Mutating a Minibinder Against Thioredoxin

The target is thioredoxin from a flowering plant (Mesangiospermae).

Target sequence: MGANFSMVESESGPSRVVIDFSATWCGPCQFIEPTFKELSSKYTNVDFVKIDVDELEAVAQEFAVEAMPTFIFVKKGKVVDKVVGARKDELQTKIEKHRT

Starting binder sequence: MNWKNVGIYYPGGSVIIPESEVPGLNSAEEMVEYLKERILEEYRKTGALKLQAVAEDVDTDIDEIVLYMARKREFSITIVDKNGNVRERKEKVQ

This is the structural model for those sequences.
Amino acid sequence: MGANFSMVESESGPSRVVIDFSATWCGPCQFIEPTFKELSSKYTNVDFVKIDVDELEAVAQEFAVEAMPTFIFVKKGKVVDKVVGARKDELQTKIEKHRT
Amino acid sequence: MNWKNVGIYYPGGSVIIPESEVPGLNSAEEMVEYLKERILEEYRKTGALKLQAVAEDVDTDIDEIVLYMARKREFSITIVDKNGNVRERKEKVQ
Repeated sequence: MGANFSMVESESGPSRVVIDFSATWCGPCQFIEPTFKELSSKYTNVDFVKIDVDELEAVAQEFAVEAMPTFIFVKKGKVVDKVVGARKDELQTKIEKHRT
Repeated sequence: MNWKNVGIYYPGGSVIIPESEVPGLNSAEEMVEYLKERILEEYRKTGALKLQAVAEDVDTDIDEIVLYMARKREFSITIVDKNGNVRERKEKVQ
């Protein structure tokens, strides 16, 4: 057995999270869902999480979600930004802003 | 203003408002008041505890207005400018 000095593996840092608060009955949420999936494939160093507000009501209340969809940006455990509504360009812009 | 995607959504249904029914609404304030009355009407009719009113203005800084009624008969009005900046106002539903 030898010591392993292999390079530190590249990690998708979990310090950057985008949380999509949605509901199945929400028309605008369905409109933006393909974009959310596409962005999750593009920005692999960002964790993308979808929360159904009817399944996890306490979590949605904790984040003061009052409209859907709402995207909450978390960096190093702190909320750093928010997008309310099916705002595709703004969603991508804020992912770019916060991914570094 | 060019309002699109105007509707009220809730578990089990939606009410889609045709563009032809909104041409007299020339400000975000007018649309908010219109949607407030429509969301209350749907609440009385359906008893739904979660309703979301949506209107998109594609010609100005304000391109989505969202109302959400909670069980406490409160709602928030979300007005979002073209840069994604949110202005919120909480009001009680009477």

All structures and effects on binding described here are computed predictions, and none has been confirmed by experiment.

The first variant carries Gln52→Ile, in the binder's third strand. In the starting design, which serves as the reference, Gln52 lies against the target's Trp25 and Met68 and forms a hydrogen bond to the Met68 backbone. The predicted consequence is weakened binding, and Gln52 stays. Isoleucine touches both target residues, but its hydrocarbon side chain cannot form the hydrogen bond. Nonpolar contact alone appears insufficient here.

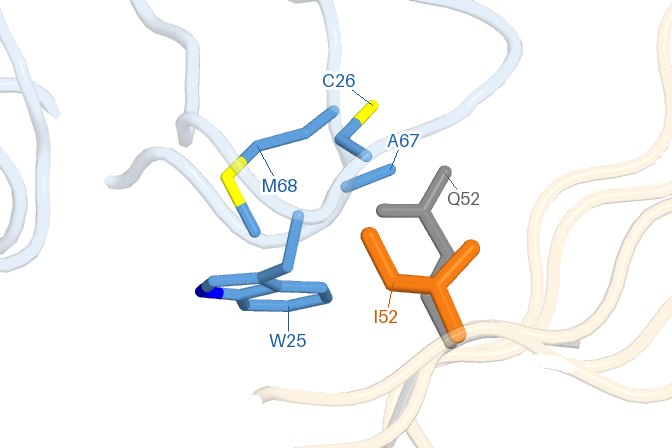
Gln52→Ile, with the old side chain in gray, the new one in orange, and the target's Trp25, Cys26, Ala67 and Met68 in blue. These views use one predicted model apiece and draw its polar contacts as dashes; a bond that most other predictions lack is treated as absent in the text.

Tyr9→Trp changes a first-strand residue that rests on the target's Trp25, Gly27 and Pro28, where a loop runs into a helix. In the prediction, this variant seems to bind more strongly than the reference, and it becomes the new reference. Tryptophan meets the same residues, while the binder's Val54 loses contact with Pro28. The broader ring may cover this largely nonpolar patch better in this particular design, although the contacts alone do not explain the gain.

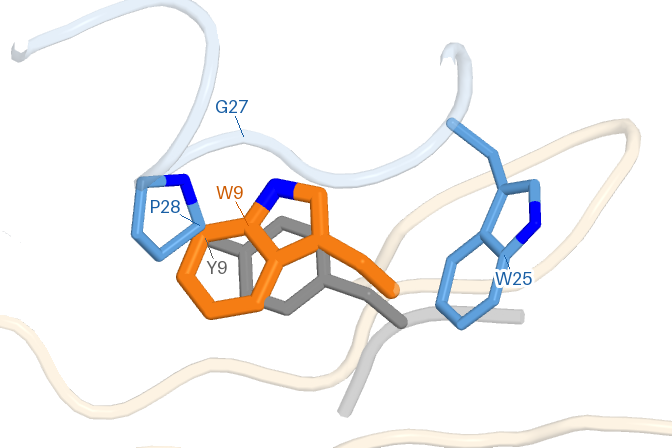
Tyr9→Trp beside the target's Trp25, Gly27 and Pro28.

Glu88→Arg reverses the charge of a sixth-strand residue that forms a salt bridge with the target's Lys82. Applied to the reference, it is predicted to disfavor binding and is dropped. Arginine finds a new partner in the target's Glu66, but also brings positive charge close to Lys82. Repulsion, or the difficulty of fitting a larger side chain, probably outweighs the new salt bridge.

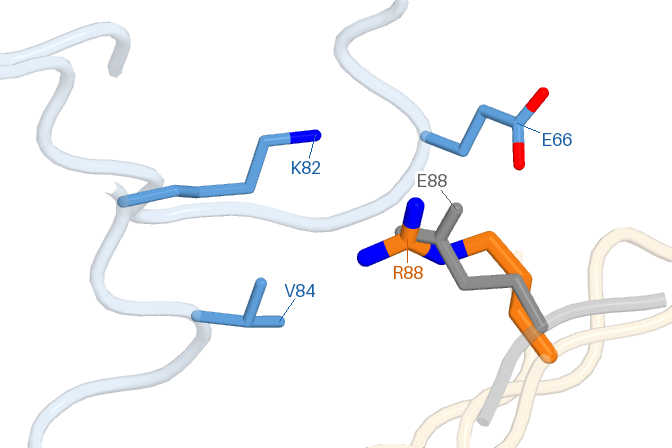
Glu88→Arg with the target's Glu66, Lys82 and Val84.

Leu49→Lys places a charge in a binder loop, where leucine has no lasting contact with the target. The computed consequence is preserved binding, and the reference keeps Leu49. Lysine finds no stable partner either, which presumably explains why the change in chemistry matters so little.

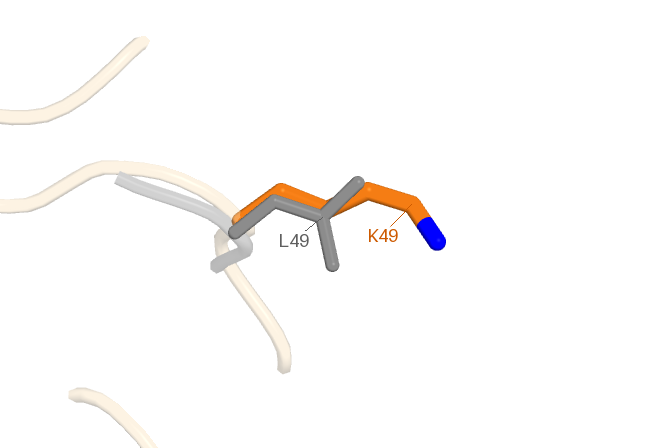
Leu49→Lys, with no target residue near enough to be shown.

Glu33→Lys reverses a charge in the binder's first helix, at a position that does not engage the target. As modelled, the variant seems to bind about as strongly as the reference, and it is not adopted. Lysine also lies away from the interface, so the sign of this charge appears unimportant for binding.

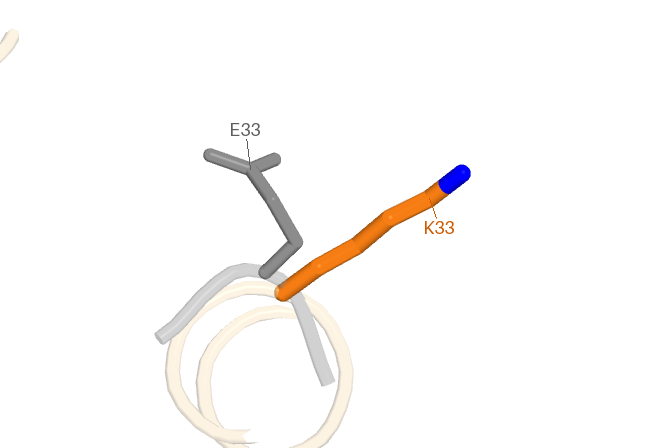
Glu33→Lys, with no target residue within drawing range.

Glu88→Phe puts an aromatic ring in place of the binder carboxylate that pairs with the target's Lys82. Applied to the reference, the mutation is predicted to disfavor binding strongly, and Glu88 is retained. Phenylalanine makes no persistent target contact, and the surroundings of the target's Glu66 change: it loses a hydrogen bond from binder Ser76 and a salt bridge from binder Lys90, while binder Arg89 comes to lie against it. The bulky ring probably disturbs the seating of this part of the sheet, costing polar interactions beyond its own position.

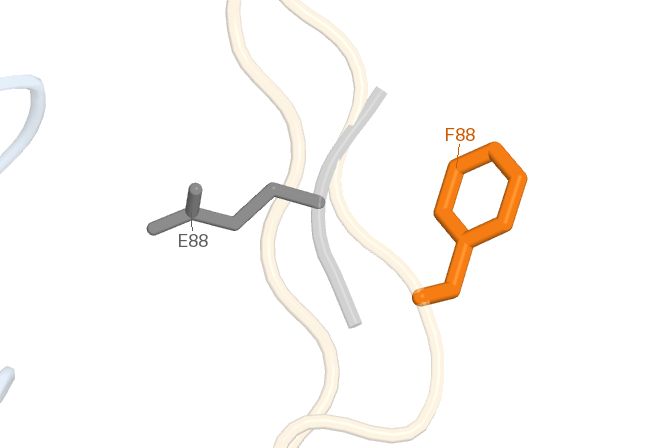
Glu88→Phe, with the old binder superimposed on the new pose and no target residue close enough to appear.

Glu64→Val removes a fourth-strand carboxylate that forms a salt bridge with the target's Arg87. The predicted consequence is strengthened binding, and the reference now carries Tyr9→Trp/Glu64→Val. Valine itself has no sustained contact with the target, but other binder residues adjust. Asp61 pairs with Arg87, Val54 returns to the target's Pro28, Ile65 replaces Val66 against the target's Ala67, and Tyr68 leaves the target's Trp25. Valine is β-branched and well suited to strands, so it may settle the sheet into a better fit while Asp61 takes over the charge pairing.

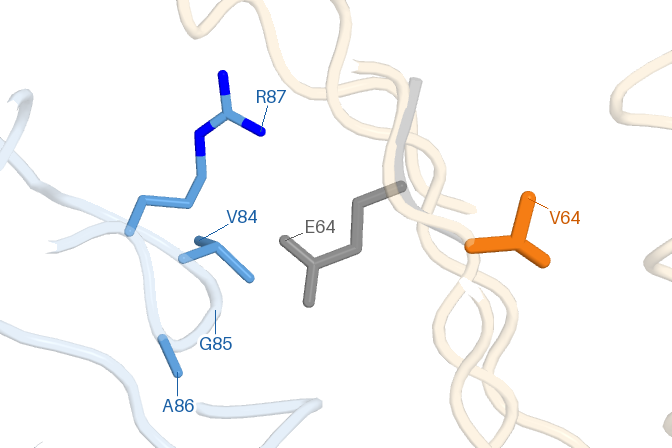
Glu64→Val near the target's Val84, Gly85, Ala86 and Arg87.

Trp9→Tyr restores the original binder residue where tryptophan covers the target's Trp25, Gly27 and Pro28. This variant seems, by prediction, to bind about as strongly as the reference, so Trp9 remains. Tyrosine touches the same patch. The earlier advantage of tryptophan is not evident with Val64 present, which suggests that the value of a mutation depends on the rest of the sequence.

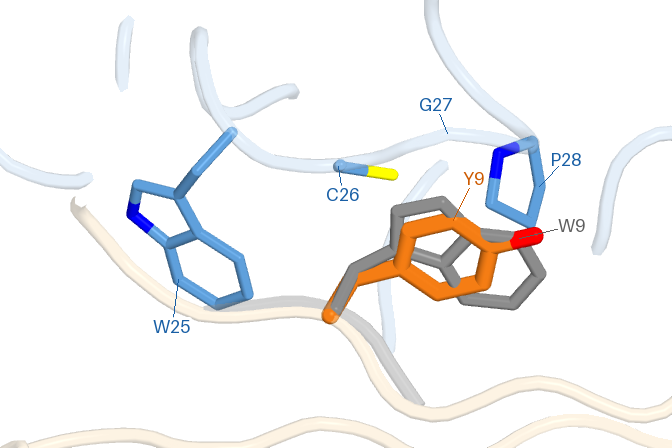
Trp9→Tyr beside the target's Trp25, Cys26, Gly27 and Pro28.

Leu67→Phe enlarges a fourth-strand residue that only grazes the target's Trp25, Glu66 and Met68. Applied to the reference, it is computed to be binding-neutral and is not carried forward. Phenylalanine makes firmer contact with Trp25. There appears to be room for a larger nonpolar group here, but no clear reward for supplying one.

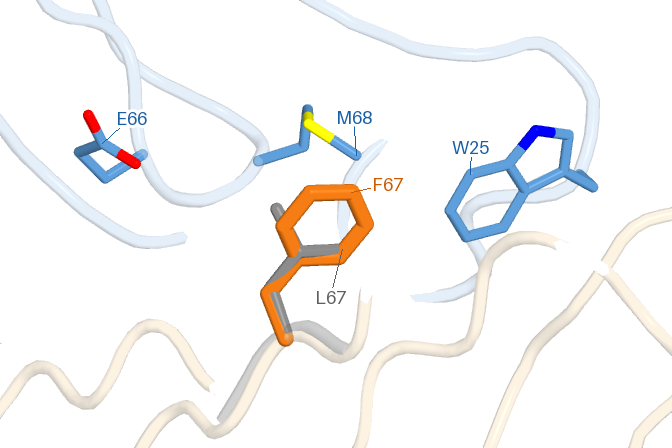
Leu67→Phe with the target's Trp25, Glu66 and Met68.

Ile65→Met, on the same binder strand, replaces a branched side chain that sits against the target's Ala67. The expected consequence is preserved binding, and Ile65 stays. Methionine keeps that contact and extends to the target's Val84 and Gly85. The extra reach may be offset by the cost of ordering a flexible side chain, or by the loss of isoleucine's preference for strands.

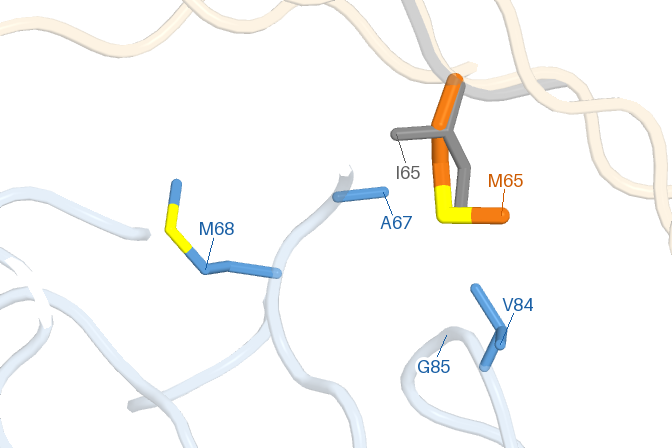
Ile65→Met among the target's Ala67, Met68, Val84 and Gly85.

Glu88→Gly removes altogether the binder side chain that pairs with the target's Lys82. In the prediction, the variant seems to bind about as strongly as the reference, which keeps Glu88. Glycine makes no lasting target contact, so the salt bridge appears dispensable, at least with Val64 present. The penalties for arginine and phenylalanine therefore probably arise more from the charge or bulk they introduce than from the absence of glutamate.

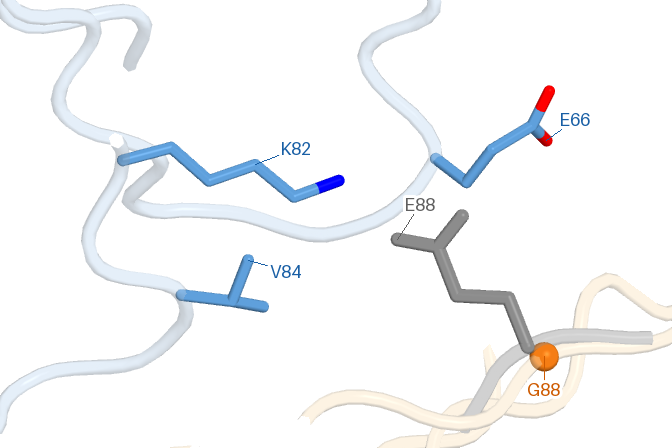
Glu88→Gly with the target's Glu66, Lys82 and Val84.

Val80→Ile adds one carbon to a fifth-strand residue that leans on the target's Val84 and Arg87. Applied to the reference, the mutation is predicted to leave binding essentially unchanged, and it is set aside. Isoleucine touches the same residues, and its similar β-branched, nonpolar shape probably lets it do the same job.

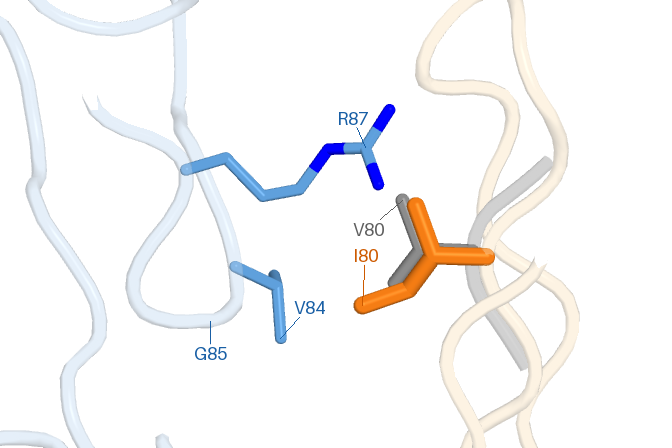
Val80→Ile beside the target's Val84, Gly85 and Arg87.

Lys50→Arg alters a third-strand residue that lies along the target's Trp25 and forms salt bridges with its Asp54 and Glu57. The modelled consequence is preserved binding, and Lys50 is kept. Arginine maintains all these interactions and fits more closely against Glu57. A long side chain ending in a positive charge seems to suit this acidic site, and either residue supplies one.

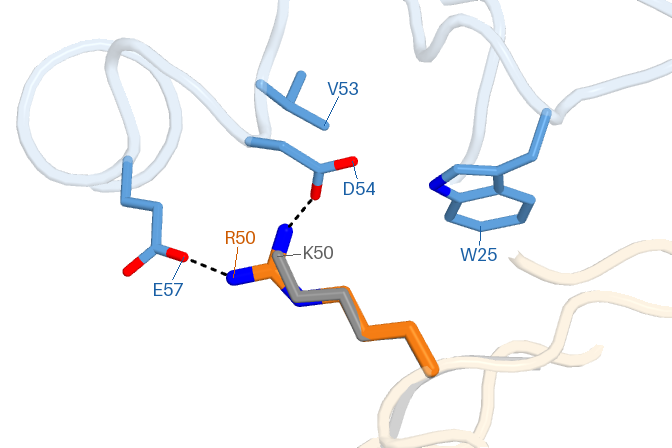
Lys50→Arg with the target's Trp25, Val53, Asp54 and Glu57.

Val80→Phe introduces a ring where the binder's valine meets the target's Val84 and Arg87. As computed, this variant seems to bind less strongly than the reference, and it is discarded. Phenylalanine still touches both residues, but Arg87 loses its salt bridge with binder Asp61 and its hydrogen bond to the backbone of binder Asp81. The target's Glu66 also loses the hydrogen bond from binder Ser76, although it gains contact with binder Leu67 and Lys90. Since isoleucine is tolerated, the likely problem is a ring large enough to push neighboring polar groups out of alignment.

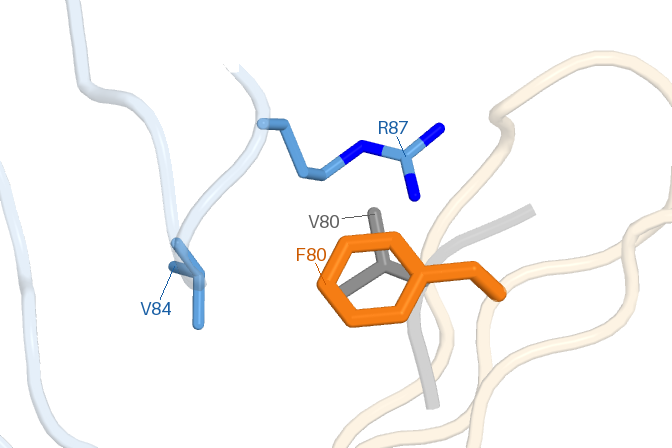
Val80→Phe against the target's Val84 and Arg87.

Leu67→Glu places a carboxylate where the binder's leucine lightly brushes the target's Trp25, Glu66 and Met68. Applied to the reference, it is predicted to disfavor binding by a large margin, and Leu67 stays. Glutamate touches these residues just as lightly, so the contacts do not account for the loss. One possibility, consistent with the tolerance of phenylalanine, is that a negative charge is costly between nonpolar side chains and the acidic Glu66.

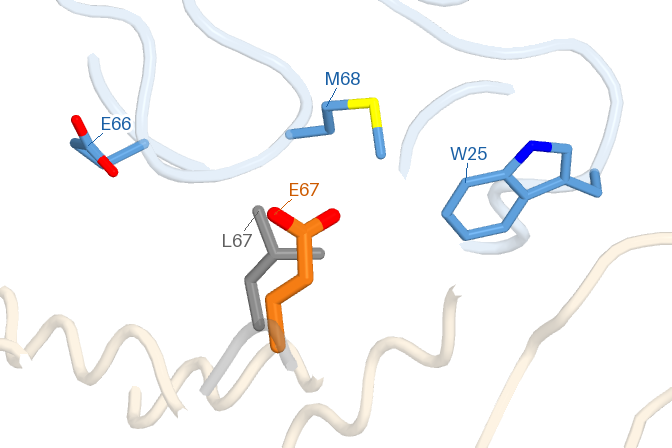
Leu67→Glu with the target's Trp25, Glu66 and Met68.

Trp9→His substitutes a smaller, more polar ring for the binder's indole on the target's Trp25, Gly27 and Pro28. The predicted consequence is preserved binding, and the reference is unchanged. Histidine covers the same residues, although elsewhere binder Asp61 loses its salt bridge with the target's Arg87. In this background, a flat ring of any of the sizes tested appears sufficient.

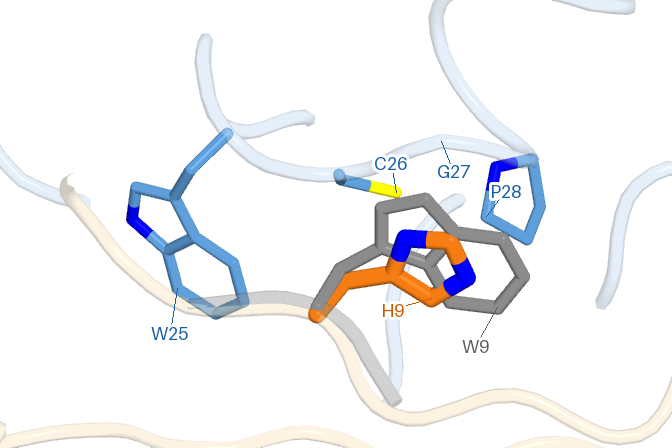
Trp9→His beside the target's Trp25, Cys26, Gly27 and Pro28.

Gln52→Asn shortens by one methylene the binder side chain that touches the target's Trp25 and Met68 and hydrogen-bonds to the Met68 backbone. In the prediction, the variant seems to bind far less strongly than the reference, and Gln52 is retained. Asparagine still meets Trp25 but loses both interactions with Met68, probably because its amide cannot reach. Isoleucine, which gives up only the hydrogen bond, carries a smaller penalty in its own background, suggesting that the bond and the nonpolar contact both contribute.

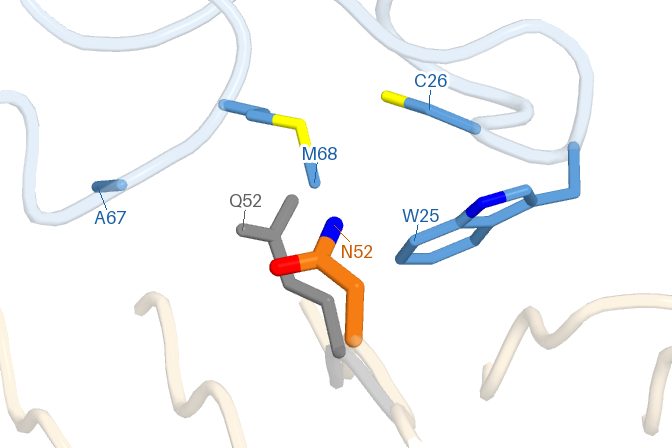
Gln52→Asn with the target's Trp25, Cys26, Ala67 and Met68.

The best design overall is Tyr9→Trp/Glu64→Val. It is predicted to bind much more strongly than the starting design, and its interface is modelled with confidence.

Final binder sequence: MNWKNVGIWYPGGSVIIPESEVPGLNSAEEMVEYLKERILEEYRKTGALKLQAVAEDVDTDIDVIVLYMARKREFSITIVDKNGNVRERKEKVQ

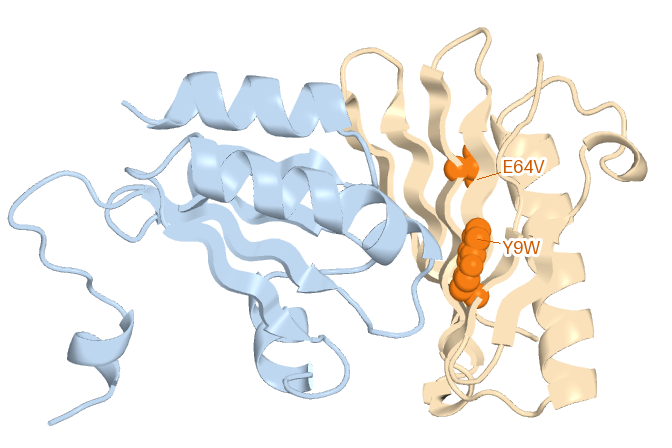
The final complex, with the target in pale blue, the binder in pale orange, and the mutated side chains Trp9 and Val64 as orange spheres.

The predictions favor a binder that surrounds the target's Trp25 and reaches the backbone of its Met68. On the binder, this calls for glutamine at position 52, where both length and hydrogen bonding seem to matter, and an aromatic ring at position 9, with tryptophan matching or exceeding the alternatives tested. Binder Pro11, Val54 and Ile65 add nonpolar contact with the target's Trp25, Pro28 and Ala67, respectively. Binder position 80 suits a compact branched residue, valine or isoleucine, and position 67 a nonpolar one. At position 64, valine is favored over glutamate, apparently through its effect on other contacts.

Around these residues, the favored design complements the target's charges. Lysine or arginine at binder position 50 faces the target's Asp54 and Glu57; binder Asp61, Asp63 and the Asp81 backbone hold the target's Arg87; and binder Ser76 and Lys90 engage the target's Glu66. Binder Glu88 pairs with the target's Lys82, though glycine serves about as well, and an added contact does not necessarily improve predicted binding. The changes to avoid in the binder, according to the predictions, are a shorter or purely nonpolar side chain at position 52, a negative charge at 67, a bulky ring at 80, and a large aromatic or positively charged residue at 88.